Interviewer: The target is the N-terminal SAM-like domain of a phage integrase from Actinomycetes: MKREAVIKKIKKEAIRQGLEFRREESTRHTRIYVGAFWSNLGRHSEIDDVTVKKFFNQFQDVLGKGWWR

The starting antibody Fv, numbered sequentially along its heavy (H:) and light (L:) chains, is: VH: EVQLVQSGAEVKKPGASVKVSCKASGYNLAKDFIHWVRQAPGQGLEWIGGIFPLRGTAKYRQKFQGRVTMTADTSTSTVYMELSSLRSEDTAVYYCARQGFLFSPYTPSLYIDVWGQGTLVTVSS VL: DVQVTQSPSSLSASVGDRVTITCRSSQSIDDEYSNYLLSWYLHKPGKAPQLLIYETSNRLSGVPDRFSGSGSGTDFTLTISSLQPEDFATYYCMQQDRTPYTFGQGTKVEIK

Designer: Every structure and outcome here is a computed prediction, with nothing measured in a lab.

Interviewer: Does binding get worse or better with H:glycine 100 to serine, L:tyrosine 33 to phenylalanine and L:aspartate 97 to proline?

Designer: Better, the prediction says, so this mutant becomes the current lead. Without the hydroxyl, L:Phe33 cannot hydrogen-bond to target Asn40, but it still lies against Glu24, Glu25, Ser26, His29 and Arg31, and adds Thr30. A plain ring may fit this patch better. Neither H:Ser100 nor L:Pro97 holds a steady contact, though either could help by shaping its loop.

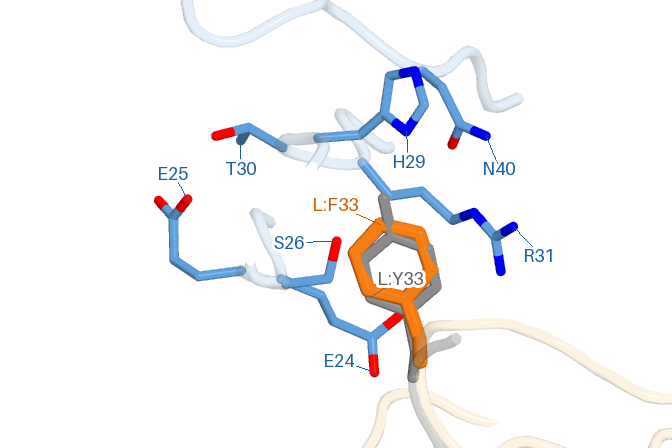
L:tyrosine 33 to phenylalanine near target Glu24, His29 and Asn40, with the old side chain gray, the new one orange and target residues blue. Dashes in these pictures mark polar contacts in a single prediction; the description keeps to bonds found in a majority of the models.

Interviewer: What happens with H:phenylalanine 101 to glutamate, H:phenylalanine 103 to glutamate and L:asparagine 35 to aspartate?

Designer: Predicted binding decreases. In the current lead, H:Phe101 covers target Tyr33, Gly35 and Ala36, while H:Phe103 rests on Glu20 and Arg22. The mutant docks differently: H:Glu101 pairs with target Arg16 but sits near the like-charged Glu13, H:Glu103 finds no partner, and L:Asp35 pairs with target Lys8 and Lys12. These salt bridges apparently cannot replace the aromatic packing.

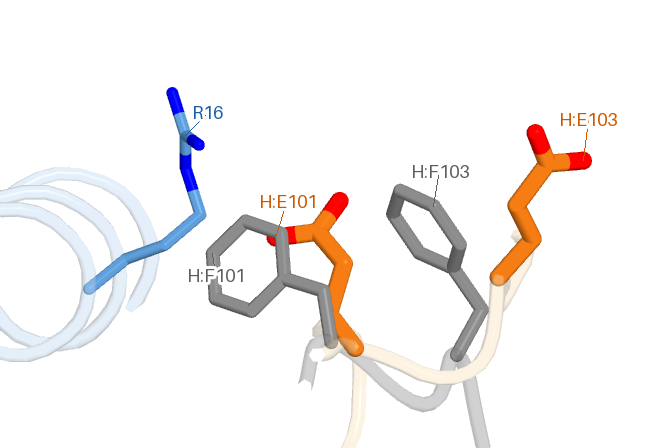
H:phenylalanines 101 and 103 to glutamate near target Arg16, with the old binder overlaid on the new pose.

Interviewer: How does a mutant with H:lysine 31 to tyrosine, H:phenylalanine 103 to glutamate and L:glutamate 32 to histidine stack up against the current lead?

Designer: Far behind it in predicted binding. In the lead, H:Lys31 hydrogen-bonds to the target backbone at Gln17 and Gly18, and L:Glu32 bonds to target Ser26 and His29. Both side chains are replaced, along with the H:Phe103 ring. The mutant cannot be placed reliably, so the cause stays unresolved.

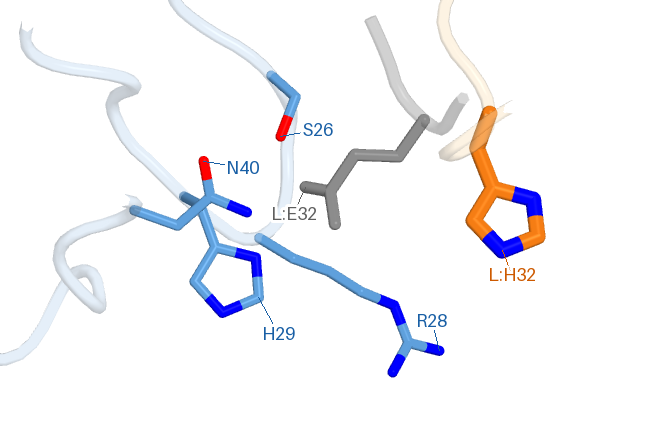
L:glutamate 32 to histidine, overlaid on the earlier pose near target Ser26 and His29.

Interviewer: Tell me if H:lysine 31 to serine with L:asparagine 35 to glycine compromises binding.

Designer: Yes, modelled binding is compromised. H:Ser31 makes a backbone hydrogen bond to target Ala36 in place of lysine's contacts with Gln17, Gly18 and Leu19, and H:Phe33 leaves target Phe37. Serine may be too short to preserve the original fit. Neither residue at L:35 steadily engages the target.

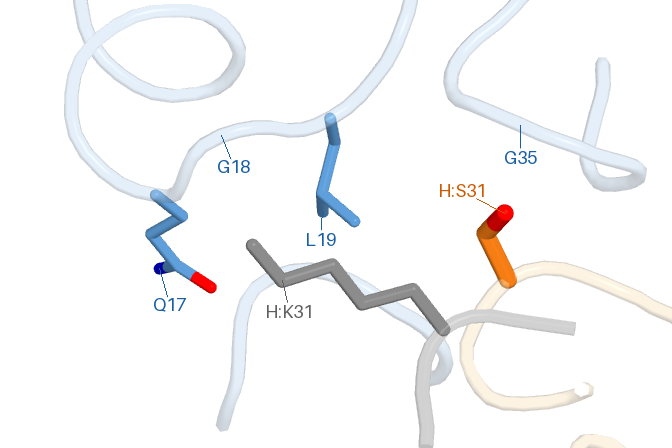
H:lysine 31 to serine, with target Gln17, Gly18, Leu19 and Gly35.

Interviewer: True or false: H:phenylalanine 33 to arginine plus H:arginine 55 to phenylalanine makes a weaker binder.

Designer: True, it is predicted to be much weaker, with no dependable docking arrangement. In the lead, H:Phe33 meets target Phe37, and H:Arg55 lies along target Asp61 to Gly64, hydrogen-bonding to Gln17 and the Val62 backbone. The swap plausibly hurts at both sites, putting a charge against a hydrophobic ring and removing hydrogen-bond donors.

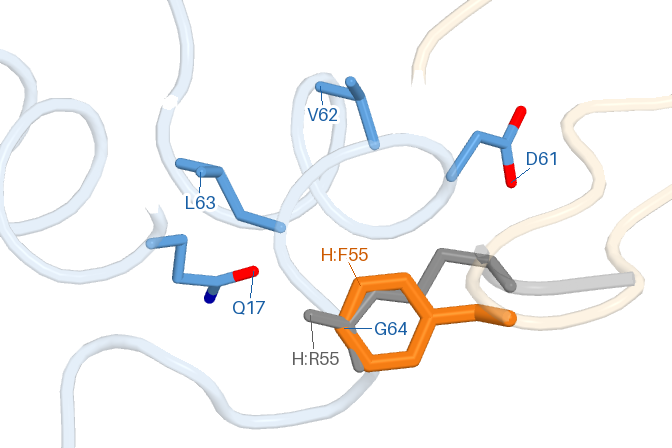
H:arginine 55 to phenylalanine, with target Gln17 and Asp61 to Gly64.

Interviewer: Does binding survive H:leucine 54 to tyrosine and H:proline 108 to threonine intact?

Designer: Yes, and it is predicted to improve, so both join the current lead. H:Leu54 only grazes target Gln17, whereas tyrosine rests against it and forms a hydrogen bond. H:Thr108 keeps proline's packing on target Glu24 and Tyr33 and bonds to Glu24 through its own backbone, probably using the amide hydrogen that proline lacks. Either substitution could account for the gain.

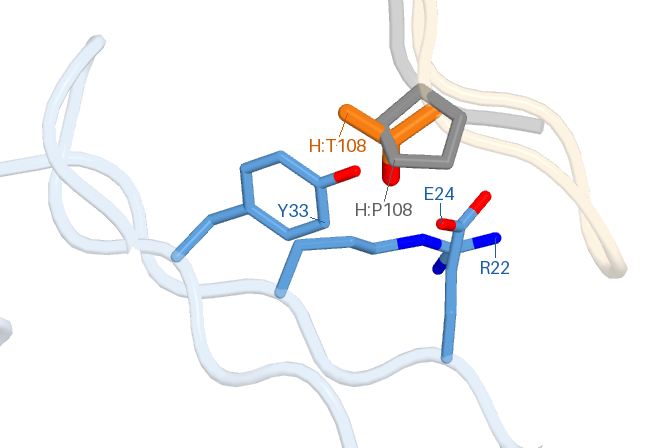
H:proline 108 to threonine, with target Arg22, Glu24 and Tyr33.

Interviewer: Is binding worse or better with H:tyrosine 54 to histidine, H:leucine 110 to tryptophan and L:glutamate 32 to asparagine?

Designer: Far worse, as modelled. L:Asn32 loses glutamate's bonds to target Ser26 and His29 and merely brushes Asn40, suggesting that a shorter, neutral side chain cannot hold that loop. H:His54 still bonds to target Gln17, while H:Trp110 hardly reaches Trp38 despite its bulk. H:Lys31 and H:Arg55 also lose bonds to the target backbone.

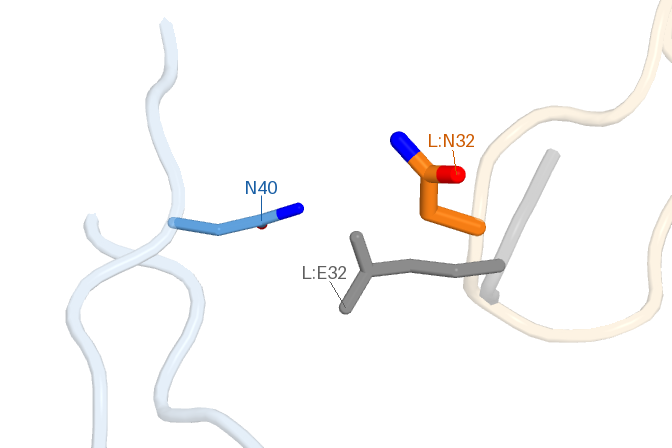
L:glutamate 32 to asparagine near target Asn40, with the old binder overlaid on the new pose.

Interviewer: What happens with L:phenylalanine 33 to asparagine, L:leucine 60 to alanine and L:proline 97 to aspartate?

Designer: Computed binding drops sharply. The broad footprint of L:Phe33 shrinks to a hydrogen bond from asparagine to the target's Glu25 backbone, and neighbouring L:Asp31 loses its salt bridge to target Arg31. Losing the ring is the likeliest cause, since L:60 has no lasting contact and L:Asp97 only skims the target.

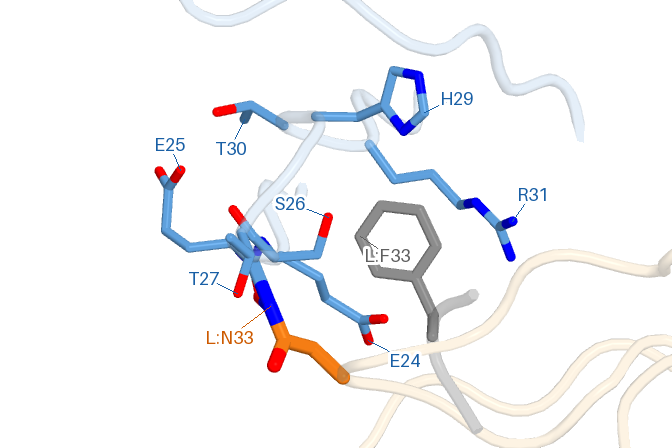
L:phenylalanine 33 to asparagine, with target Glu24 to Thr27 and His29 to Arg31.

Interviewer: How does H:leucine 110 to valine with L:glutamate 32 to aspartate compare with the current lead?

Designer: It is predicted to fall far behind, which the local contacts don't explain. L:Asp32 keeps bonds to target Ser26 and His29 and adds others at Thr27 and Arg28, while H:Val110 meets target Trp38. Elsewhere, though, H:Lys31 and H:Tyr54 lose their bonds to target Gln17. Perhaps the shorter side chains draw the target out of alignment.

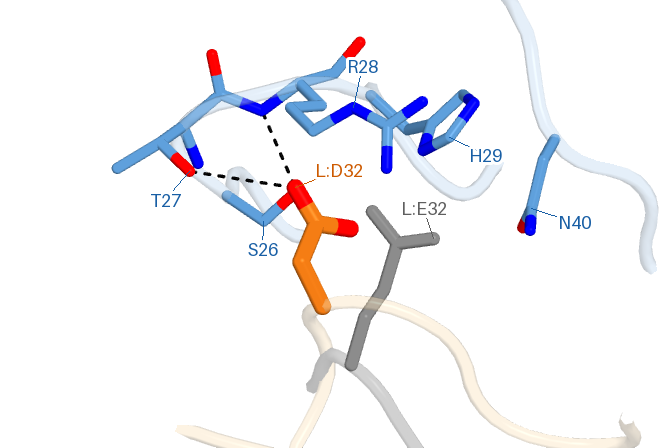
L:glutamate 32 to aspartate, with target Ser26 to His29 and Asn40.

Interviewer: Tell me if H:phenylalanine 101 to tyrosine with L:threonine 99 to serine compromises binding.

Designer: It doesn't; predicted binding strengthens, and both enter the current lead. H:Tyr101 keeps the ring against target Gly35 and Ala36 and adds packing and a hydrogen bond with Glu20. A hydroxyl suits a carboxylate partner, so this is a plausible source of the gain. L:99 stays off the interface, although an indirect effect remains possible.

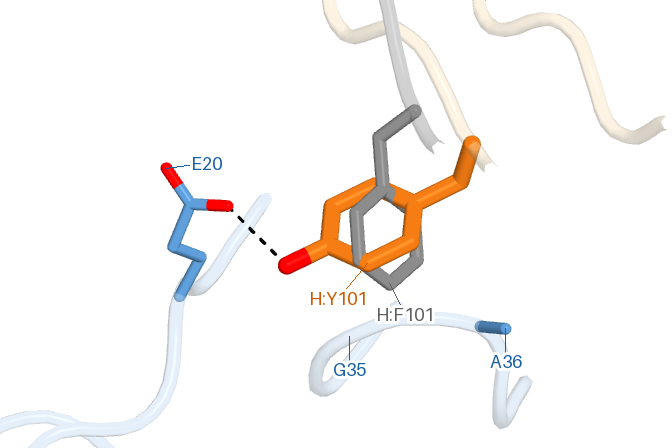
H:phenylalanine 101 to tyrosine, with target Glu20, Gly35 and Ala36.

Interviewer: True or false: H:lysine 31 to tyrosine with H:tyrosine 101 to phenylalanine weakens binding.

Designer: True, the predicted loss is large, and no trustworthy complex emerges. H:101 gives up the hydroxyl that reaches target Glu20, but earlier leads dock with phenylalanine there. Suspicion therefore falls more on H:Tyr31, whose bulky ring may not reproduce lysine's bonds to the target's Gln17 and Gly18 backbone.

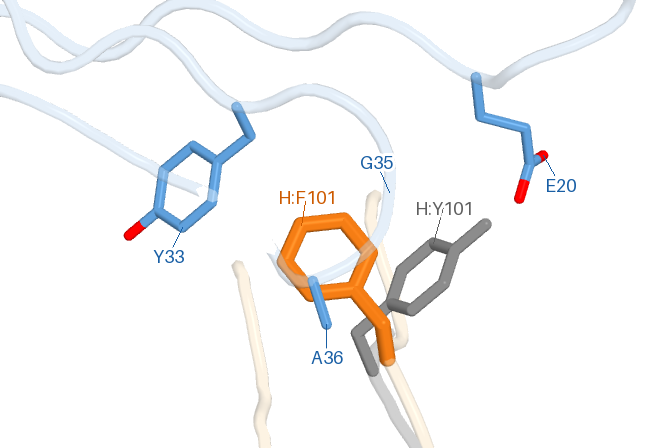
H:tyrosine 101 to phenylalanine, overlaid on the earlier pose near target Glu20, Tyr33, Gly35 and Ala36.

Interviewer: Does binding survive H:arginine 55 to valine and L:glutamate 32 to isoleucine?

Designer: No, it is expected to weaken greatly, and the mutant's placement is uncertain. In the lead, H:Arg55 bonds to target Gln17 and the Val62 and Leu63 backbone, and L:Glu32 to target Ser26 and His29. Branched hydrocarbon side chains can make none of those bonds, which probably explains the decline.

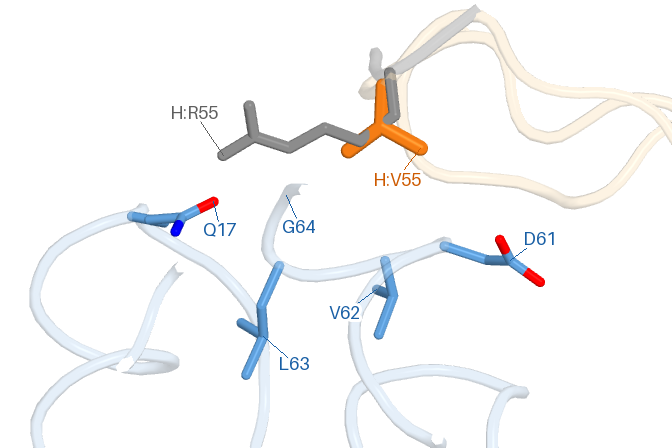
H:arginine 55 to valine, overlaid on the earlier pose near target Gln17 and Asp61 to Gly64.

Interviewer: Does binding get worse or better with H:tyrosine 54 to histidine, H:leucine 110 to serine and L:glutamate 32 to glutamine?

Designer: Much worse, by prediction. H:His54 keeps a bond to target Gln17 but not to its backbone, and H:Ser110 loses leucine's contact with Ala36. L:Gln32 holds target His29 but releases Ser26. Since glutamine matches glutamate in length, charge may matter there, though the accompanying substitutions prevent a firm conclusion.

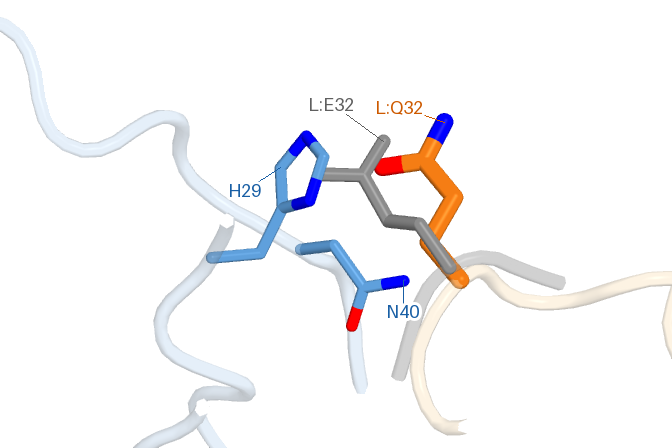
L:glutamate 32 to glutamine near target His29 and Asn40, with the old binder overlaid on the new pose.

Interviewer: What happens with H:tyrosine 54 to asparagine and H:leucine 110 to asparagine?

Designer: Modelled binding falls steeply. H:Asn54 scarcely reaches target Gln17, and H:Asn110 makes only glancing contact where leucine sits on Ala36. The bonds from H:Arg55 to the target's Val62 backbone and from H:Tyr101 to Glu20 also disappear. Small amides seem to lack the reach or nonpolar surface these sites use.

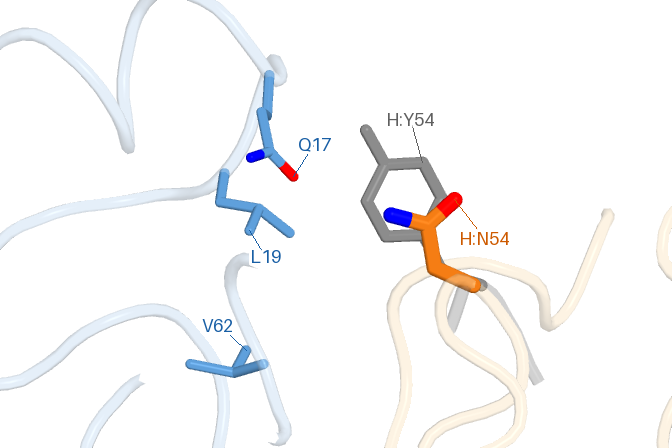
H:tyrosine 54 to asparagine, with target Gln17, Leu19 and Val62.

Interviewer: Where does a mutant with H:phenylalanine 103 to methionine, H:threonine 108 to asparagine and L:aspartate 31 to glycine stand against the current lead?

Designer: Far behind it, as computed. H:Phe103 spans target Glu20, Phe21, Arg22, Tyr33 and Gly35, while methionine retains just Glu20 and Arg22. H:Asn108 trades threonine's bonds with target Glu24 for a backbone bond to Arg22, and L:Gly31 gives up the salt bridge to target Arg31. Each loss could contribute.

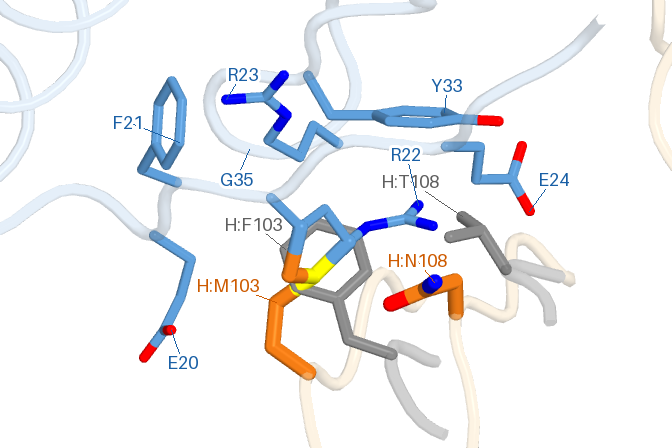
H:phenylalanine 103 to methionine and H:threonine 108 to asparagine, with target Glu20 to Glu24, Tyr33 and Gly35.

Interviewer: Tell me if H:phenylalanine 33 to valine with L:phenylalanine 33 to tyrosine compromises binding.

Designer: Yes, predicted binding is severely compromised, more than the contacts explain. H:Val33 still meets target Phe37, though presumably over less surface. L:Tyr33, the starting residue, loses target Thr30 but bonds to the His29 and Arg31 backbone. H:Lys31 also loses its bond to the target's Gln17 backbone.

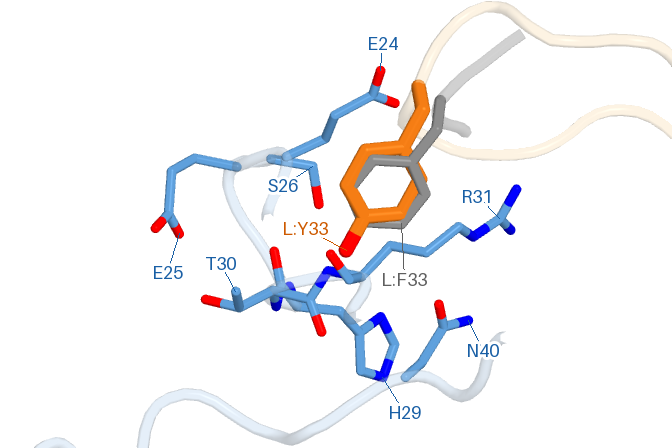
L:phenylalanine 33 to tyrosine, with target Glu24 to Ser26, His29 to Arg31 and Asn40.

Interviewer: Which design is best overall?

Designer: The current lead, predicted to bind far better than the start. It carries H:Tyr54, H:Ser100, H:Tyr101, H:Thr108, L:Phe33, L:Pro97 and L:Ser99: VH: EVQLVQSGAEVKKPGASVKVSCKASGYNLAKDFIHWVRQAPGQGLEWIGGIFPYRGTAKYRQKFQGRVTMTADTSTSTVYMELSSLRSEDTAVYYCARQSYLFSPYTTSLYIDVWGQGTLVTVSS VL: DVQVTQSPSSLSASVGDRVTITCRSSQSIDDEFSNYLLSWYLHKPGKAPQLLIYETSNRLSGVPDRFSGSGSGTDFTLTISSLQPEDFATYYCMQQPRSPYTFGQGTKVEIK

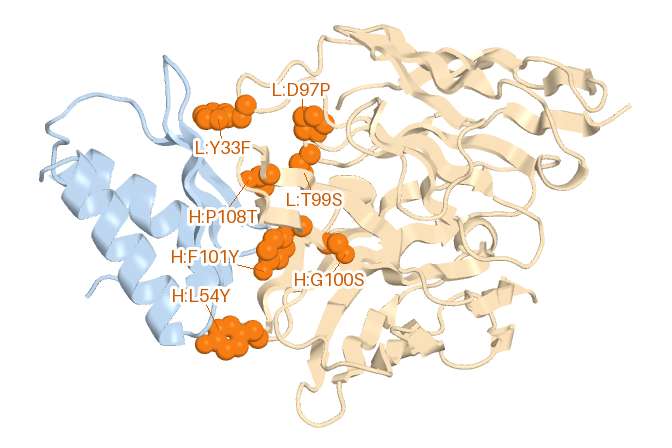
The whole final complex, with the target pale blue, the binder pale orange and side chains that differ from the start as orange spheres.

Interviewer: What does this target want from a binder?

Designer: The predictions favor aromatic rings over its strands: H:Phe33 and H:Phe52 on target Phe37, H:Phe103 across Glu20 to Arg22, and L:Phe33 around Glu24 and Arg31. They favor hydroxyl-bearing residues where a polar partner is within reach: H:Tyr54 at target Gln17, H:Tyr101 at Glu20 and H:Thr108 at Glu24.

For the target's loops and helix ends, they favor long, charged side chains: H:Lys31 at the Gln17 and Gly18 backbone, H:Arg55 at Val62 and Leu63, and L:Glu32 at Ser26 and His29. L:Asp31 complements target Arg31, and H:Leu110 supplies nonpolar contact with Ala36.

Because the substitutions come in groups, each preference is an inference. Together, they argue against replacing the rings with small or charged residues, shortening or neutralizing the charged anchors, and trusting a new local contact when bonds elsewhere, especially to target Gln17, are lost.